Scientist: Our target is a YpoC-like domain-containing protein, and the binder is an 82-residue minibinder.

Target sequence: MSGAAVFTSYVEKLKEKKVEIKGDRVDILRANPLAYDLSSEVLTDEFPWQETEGFVPVMFELWDELKEKMLPRFQTRKSRCEEDDMLQGIVSMIAMFYWIKGESVQTFEWEHIKQETFPVAPINWTERLEFILLKPTQYHCFIQLDELYTELKKQYGKYEALKKIRQQR

Starting binder sequence: SEEEKRIIEQLKIEVAEALKTGTEEALQAVRKKVYKVLVAIHKGEEESEEKQRHLGTLLSLVNAINRRKLELKEEREAREGQ

The predicted pose of the binder on its target:
Amino acid sequence: MSGAAVFTSYVEKLKEKKVEIKGDRVDILRANPLAYDLSSEVLTDEFPWQETEGFVPVMFELWDELKEKMLPRFQTRKSRCEEDDMLQGIVSMIAMFYWIKGESVQTFEWEHIKQETFPVAPINWTERLEFILLKPTQYHCFIQLDELYTELKKQYGKYEALKKIRQQR
Amino acid sequence: SEEEKRIIEQLKIEVAEALKTGTEEALQAVRKKVYKVLVAIHKGEEESEEKQRHLGTLLSLVNAINRRKLELKEEREAREGQ
């Protein structure tokens, strides 16, 4: 199965997973990273793409939770993590790319996503994510995804600091 | 394999040269070469400790290239902000 097909298959699973947009945003995003993007309800003022400072840090926190879950798996005889945990990490990263741009996720087609221009994204993110999607359960793929998260967090922090300076003028 | 070892050793030399040159063009060119080999080995059905070592080495080269490219981007942005 190609990397694009693996991504698409996982997104279809998320579309079938119904999550109410009520209560703690951390619990909502833990259950489905696309819960807000897939919601058919109009939320008045609690959208991730409108309040990035309240939502993007949650996704970094949830990545730390996924890392803690996956690390022991690499010490087993098979030395592999769960595919869905890695795919959740990738989808969450894509969602953050759109939210920081001020948009909900506009498409779930990998070929369209890779052609987007994002104001905040890791350098060469397309080829790096495509490498991971070929065999997402491998330890070195996990290390590469964690490096992408570290880079994104640093770039997001700089982007938000600069944005605040411009708004103060 | 011995062929893979030779290719990887040559790539190490080329990456070192590109890092010293420090231009976008040099870094882009060598990244393409490293990535092509990386993907070919990664796609293979073989599972071995040698494969894992080769992937680790190639990923280290890619990471060094990407870090250098990010440094160049940040240096350019700092100059333009002055």

What is the site like?

Colleague: It is mostly helical. The binder's second and third helices cover a hydrophobic patch around target Phe131 and Leu134, and the third continues past target Ile123 toward Gln155 and Lys158. All structures and outcomes here are model predictions, untested by experiment.

Scientist: What does p.Gln52Val do? Binder Gln52, in helix 3, hydrogen-bonds to target His140.

Colleague: It is computed to be neutral, so the starting design stays. Valine trades that bond for contact with target Arg77, which also gains a salt bridge to binder Glu49. The changes may cancel out.

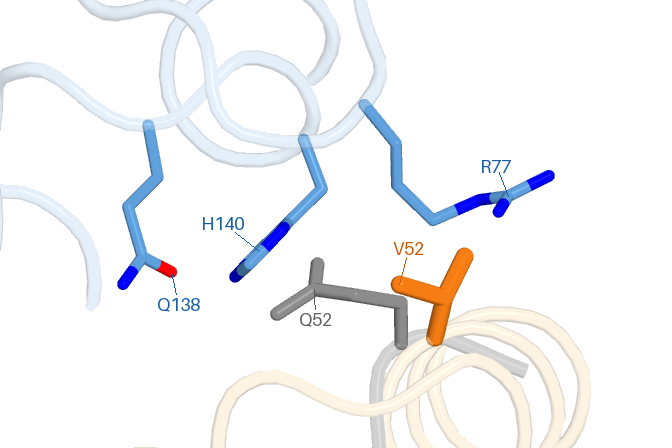
The p.Gln52Val site, with the old side chain gray, the new one orange, and target Arg77, Gln138 and His140 blue. Each close-up shows one of several predicted models, with close polar atoms joined by dashes; the text counts only contacts that most of the models share.

Scientist: Further along that helix, binder Asn63 hydrogen-bonds to target Glu147. How about p.Asn63His?

Colleague: That is computed to be unfavorable and is dropped. No reliable binding arrangement emerges, so I can only suggest that the ring fits poorly where the smaller amide sat.

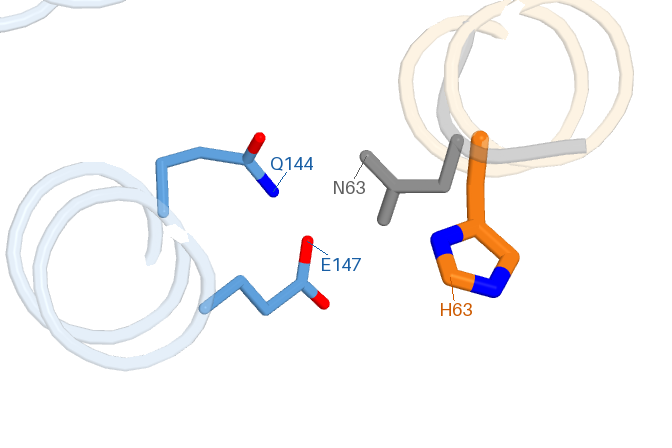
The p.Asn63His site beside target Gln144 and Glu147.

Scientist: And p.Glu74Trp? Binder Glu74, late in helix 3, forms a salt bridge with target Lys158.

Colleague: This variant is computed to be strongly favorable and becomes the best design so far. Tryptophan lies against target Gln155 and Lys158, while binder Leu70 gains contacts with target Ile123, Glu151 and Gln155. Long polar side chains have hydrocarbon stretches that a broad ring can cover, which probably helps seat this end of the helix.

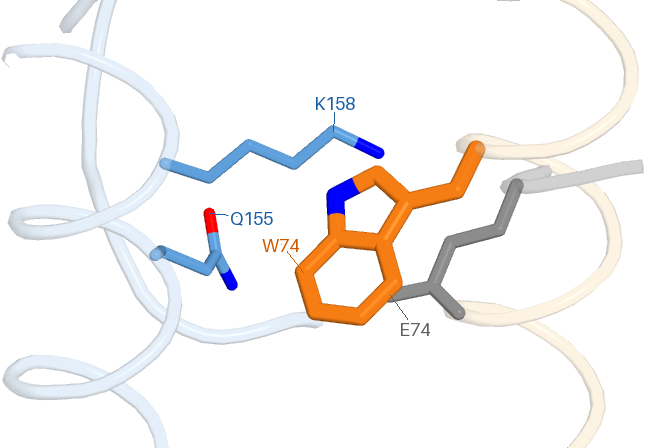
The p.Glu74Trp site with target Gln155 and Lys158.

Scientist: In helix 2, binder Tyr35 rests on target Glu127 and hydrogen-bonds to its backbone. What happens with p.Tyr35Asn?

Colleague: It is computed to be favorable and is carried forward alongside Trp74. Asparagine still touches Glu127 but lacks the hydrogen bond. A smaller side chain may be easier to accommodate, though the contacts don't explain the gain.

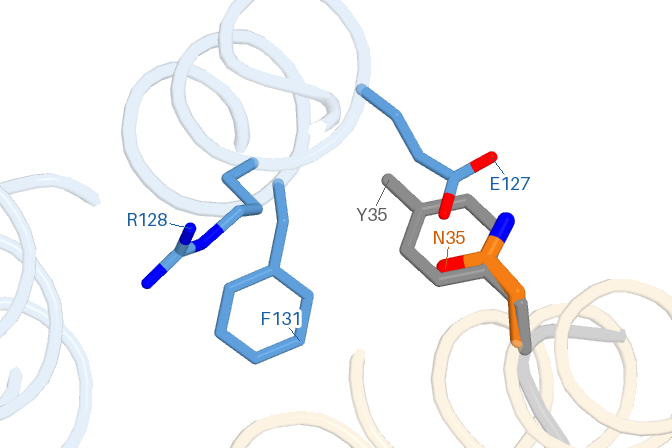
The p.Tyr35Asn site near target Glu127, Arg128 and Phe131.

Scientist: What about p.Leu59Ile? Binder Leu59 reaches from helix 3 to target Phe131, His140 and Gln144.

Colleague: The computed effect is negligible, and leucine stays. Isoleucine keeps Phe131 and His140 but loses Gln144, while binder Glu47 gains a salt bridge to target Arg80. Covering the aromatic rings may be this position's main job.

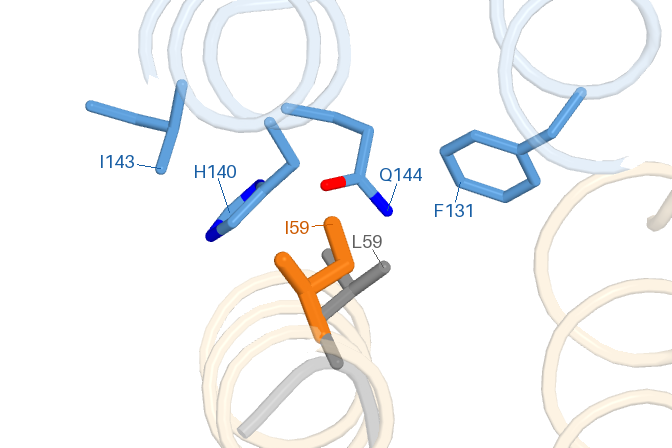
The p.Leu59Ile site among target Phe131, His140, Ile143 and Gln144.

Scientist: Binder Leu38, in helix 2, also touches target Phe131. How does p.Leu38Trp fare?

Colleague: It is computed to be strongly unfavorable, so Leu38 remains. The binder can no longer be placed with confidence. Tryptophan is plausibly too bulky for the space beside Phe131.

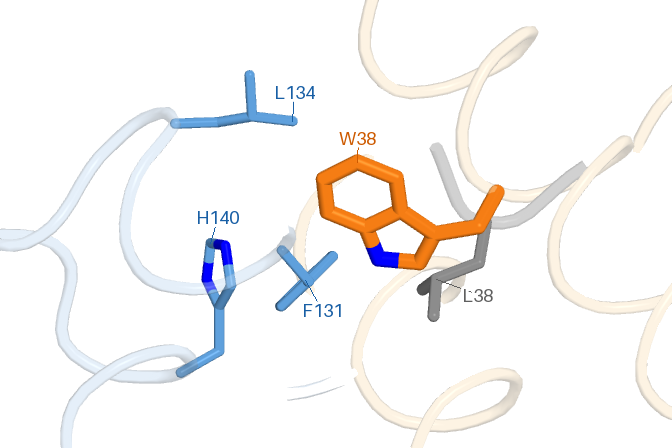
The p.Leu38Trp variant laid onto the earlier design's pose, with target Phe131, Leu134 and His140.

Scientist: Consider p.His42Phe + p.Asn63Asp. Binder His42, in helix 2, contacts target Phe131, Leu134, Lys135 and His140, with hydrogen bonds to His140, the Phe131 backbone and, through its own backbone, Lys135. Binder Asn63 now rests against target Glu147.

Colleague: Together they are computed to be neutral, and neither is kept. Phenylalanine loses His140 and the bond to Phe131, retains the rest and adds target Gln138 and Cys141. Aspartate puts a negative charge near Glu147. Extra packing might offset repulsion, but the pair doesn't separate those effects.

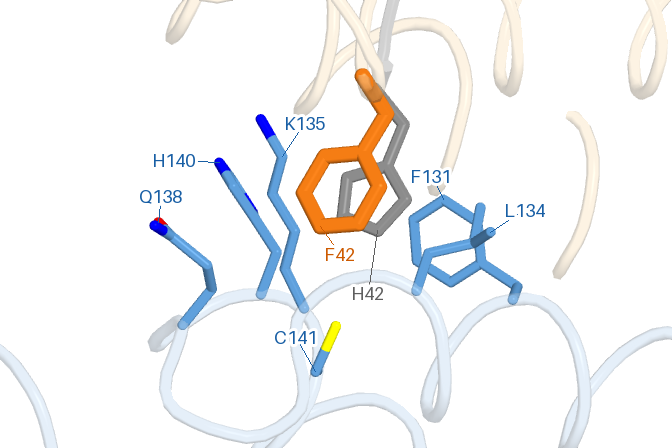
The p.His42Phe site with target Phe131, Leu134, Lys135, Gln138, His140 and Cys141.

Scientist: What of p.Leu38Ala + p.Leu70Phe? Binder Leu38 meets target Phe131, and binder Leu70, in helix 3, sits among target Ile123, Glu151 and Gln155.

Colleague: The pair is computed to be unfavorable and is set aside. Alanine hardly reaches Phe131, although binder Val39 now does, and the new phenylalanine misses Glu151. Either loss of packing could be responsible.

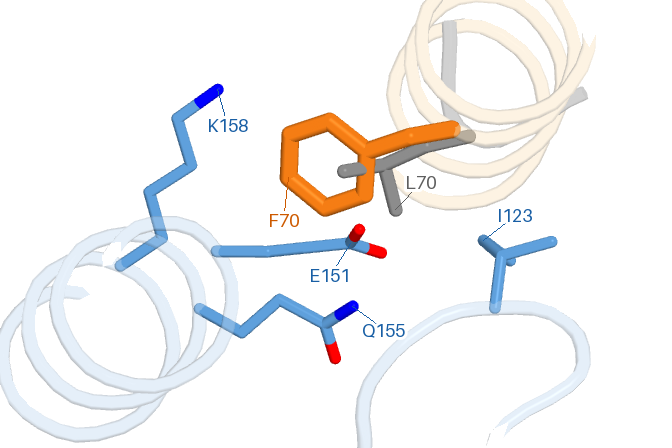
The p.Leu70Phe site with target Ile123, Glu151, Gln155 and Lys158.

Scientist: And p.Lys43Arg + p.Leu70Tyr? That changes the same leucine, plus binder Lys43, which leans on target Leu134 from the end of helix 2.

Colleague: This combination is computed to be strongly unfavorable, so neither carries forward. Arginine only grazes target Leu134 and Lys135. Tyrosine keeps target Gln155 and hydrogen-bonds to Lys158, but leaves Ile123 and Glu151. Binder Asn63 also regains its bond to target Glu147. The new bonds apparently can't replace the lost packing, though either mutation could account for the cost.

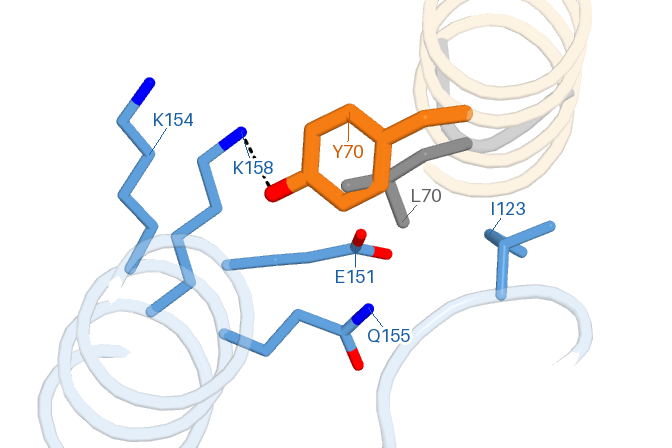
The p.Leu70Tyr site with target Ile123, Glu151, Lys154, Gln155 and Lys158.

Scientist: Binder Trp74 covers target Gln155 and Lys158. What does reverting it with p.Trp74Glu do?

Colleague: The reversal is computed to be strongly unfavorable, and tryptophan stays. Glutamate restores the salt bridge to Lys158, but an ion pair competing with water is probably worth less here than the ring's packing.

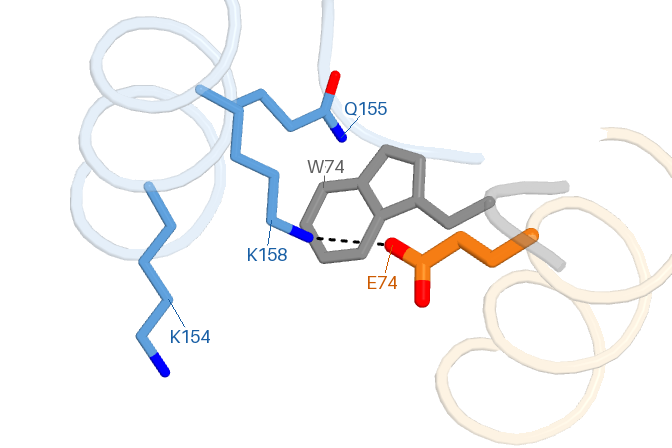
The p.Trp74Glu site beside target Lys154, Gln155 and Lys158.

Scientist: How about p.Glu47Phe + p.Leu70Arg? Binder Glu47, in a loop, just brushes target Lys135 and Gln138, while binder Leu70 still touches target Ile123, Glu151 and Gln155.

Colleague: That variant is computed to be strongly unfavorable and is discarded. Its placement is too uncertain to read contacts from. Putting a charge against Ile123 could be costly, but the loop mutation may contribute too.

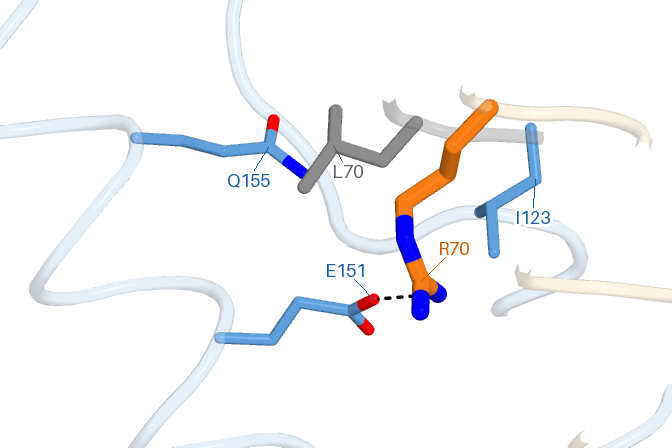
The p.Leu70Arg site with target Ile123, Glu151 and Gln155.

Scientist: Starting from those same leucine contacts, what does p.Leu70Met do alone?

Colleague: It is computed to be strongly unfavorable, so Leu70 is retained. Methionine touches only target Ile123. Since both side chains are hydrophobic, leucine's branched shape seems to matter, which fits the setbacks in the paired variants that replace it.

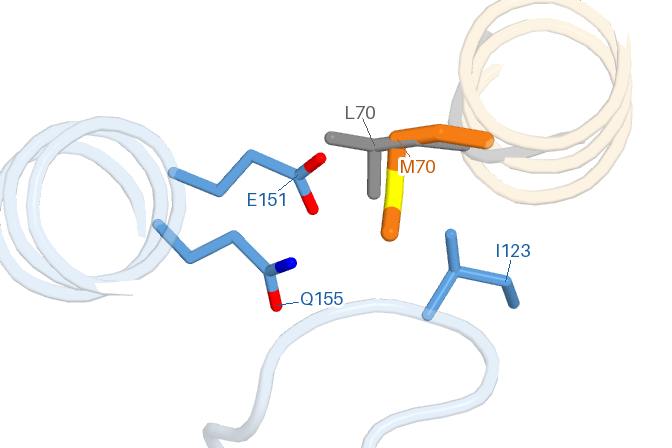
The p.Leu70Met site with target Ile123, Glu151 and Gln155.

Scientist: One helical turn earlier, binder Asn66 touches target Ile123 and Arg128 and hydrogen-bonds to Asn124. What about p.Asn66Lys?

Colleague: Lysine there is computed to be strongly unfavorable and isn't adopted. No dependable complex is predicted. A longer, positive side chain might disrupt the hydrogen bond and be repelled by Arg128.

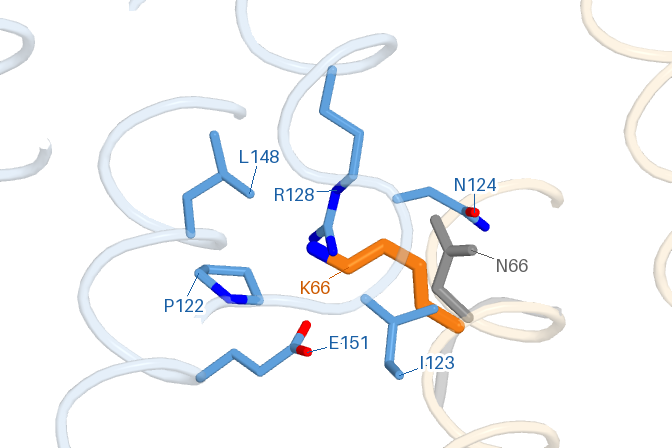
The p.Asn66Lys variant laid onto the earlier design's pose, with target residues including Ile123, Asn124 and Arg128.

Scientist: Take p.Val39Leu + p.Gln52Asp. Binder Val39, in helix 2, scarcely reaches target Leu134, and binder Gln52 now has no consistent partner.

Colleague: The pair is computed to be favorable, and both join the best design so far. Leucine lightly touches target Phe131 and Leu134. Aspartate lies against target Arg77 and hydrogen-bonds through its backbone to target His140, while binder Glu47 gains a salt bridge to target Arg80. A negative charge may suit Arg77 better than valine does, but neither mutation can be credited alone.

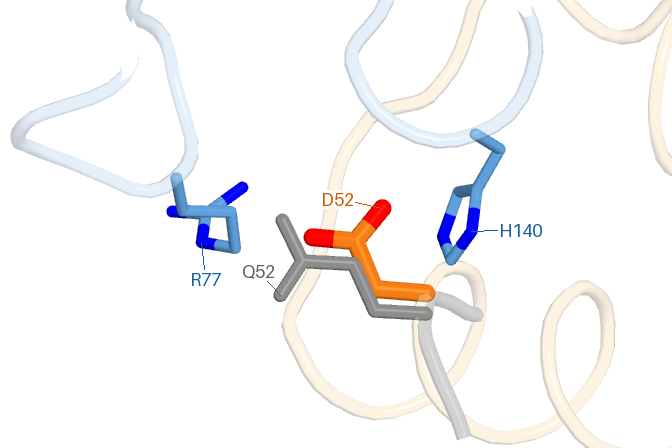
The p.Gln52Asp site with target Arg77 and His140.

Scientist: Binder Arg31, in helix 2, contacts target Asn124 and forms a salt bridge with target Glu127. What follows from p.Arg31Phe?

Colleague: It is computed to be favorable and is kept. The ring rests on both residues. Binder Gln28 gains a hydrogen bond to Asn124, and binder Leu39 and Val62 settle against target Phe131 and Arg128, respectively, although binder Asn35 loses Glu127. A closer overall fit probably outweighs the lost salt bridge.

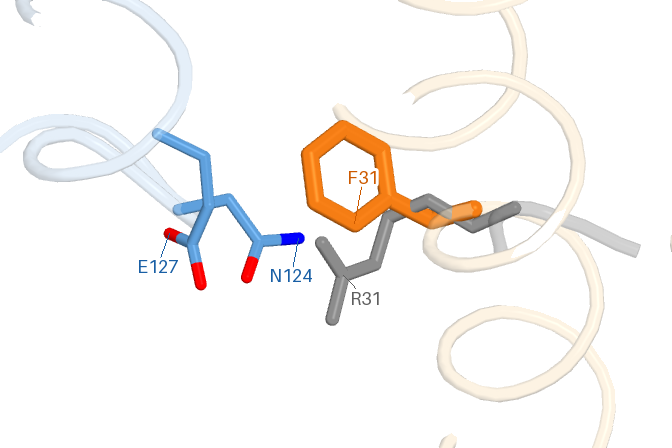
The p.Arg31Phe site with target Asn124 and Glu127.

Scientist: And p.Leu55Lys? Binder Leu55, in helix 3, sits against target His140.

Colleague: It is computed to make little difference, so leucine stays. Lysine keeps the His140 contact and hydrogen-bonds to target Gln138, and binder Lys51 is no longer close to the like charge of target Lys135. The new side chain's hydrocarbon stem may stand in for leucine, with the polar changes adding little.

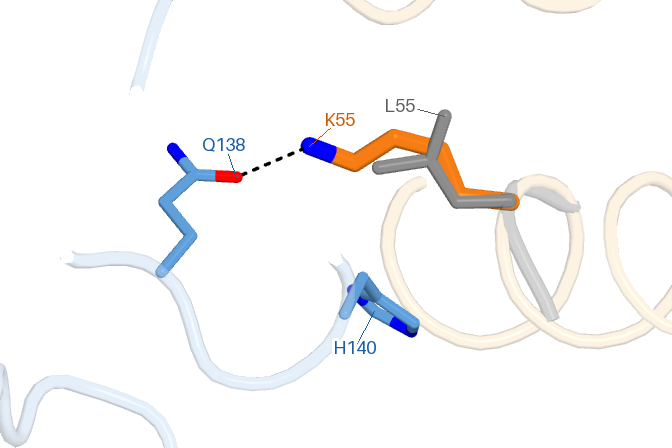
The p.Leu55Lys site with target Gln138 and His140.

Scientist: Which design ranks best overall?

Colleague: The one carrying p.Arg31Phe + p.Tyr35Asn + p.Val39Leu + p.Gln52Asp + p.Glu74Trp. It is computed to be far more favorable than the start, and its interface is predicted with confidence.

Its sequence is: SEEEKRIIEQLKIEVAEALKTGTEEALQAVFKKVNKVLLAIHKGEEESEEKDRHLGTLLSLVNAINRRKLELKWEREAREGQ

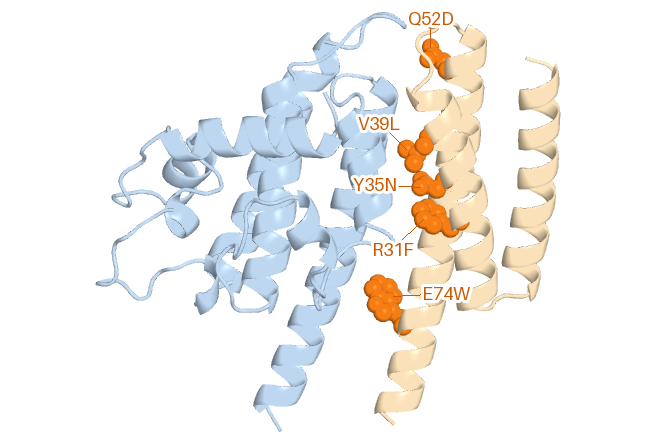
The whole final complex, with the target pale blue, the binder pale orange and side chains that differ from the start as orange spheres.

Scientist: So what does this target want from a binder?

Colleague: The predictions favor aromatic packing over salt bridges at binder positions 31 and 74, with phenylalanine on target Asn124 and Glu127 and tryptophan on target Gln155 and Lys158. Near target Ile123, they favor leucine at binder position 70 and a compact, hydrogen-bonding asparagine at 66.

Around target Phe131 and His140, the preferred design uses medium-sized hydrophobic side chains at binder positions 38, 39, 55 and 59, together with His42. Position 55 tolerates lysine, and 59 tolerates isoleucine. Asparagine suits binder positions 35 and 63, while Leu39 and Asp52 are supported only as a pair.

The predictions argue against tryptophan at 38, histidine at 63, lysine at 66 and replacing Leu70, even with methionine. An added hydrogen bond or salt bridge is not expected to help much if it costs close packing.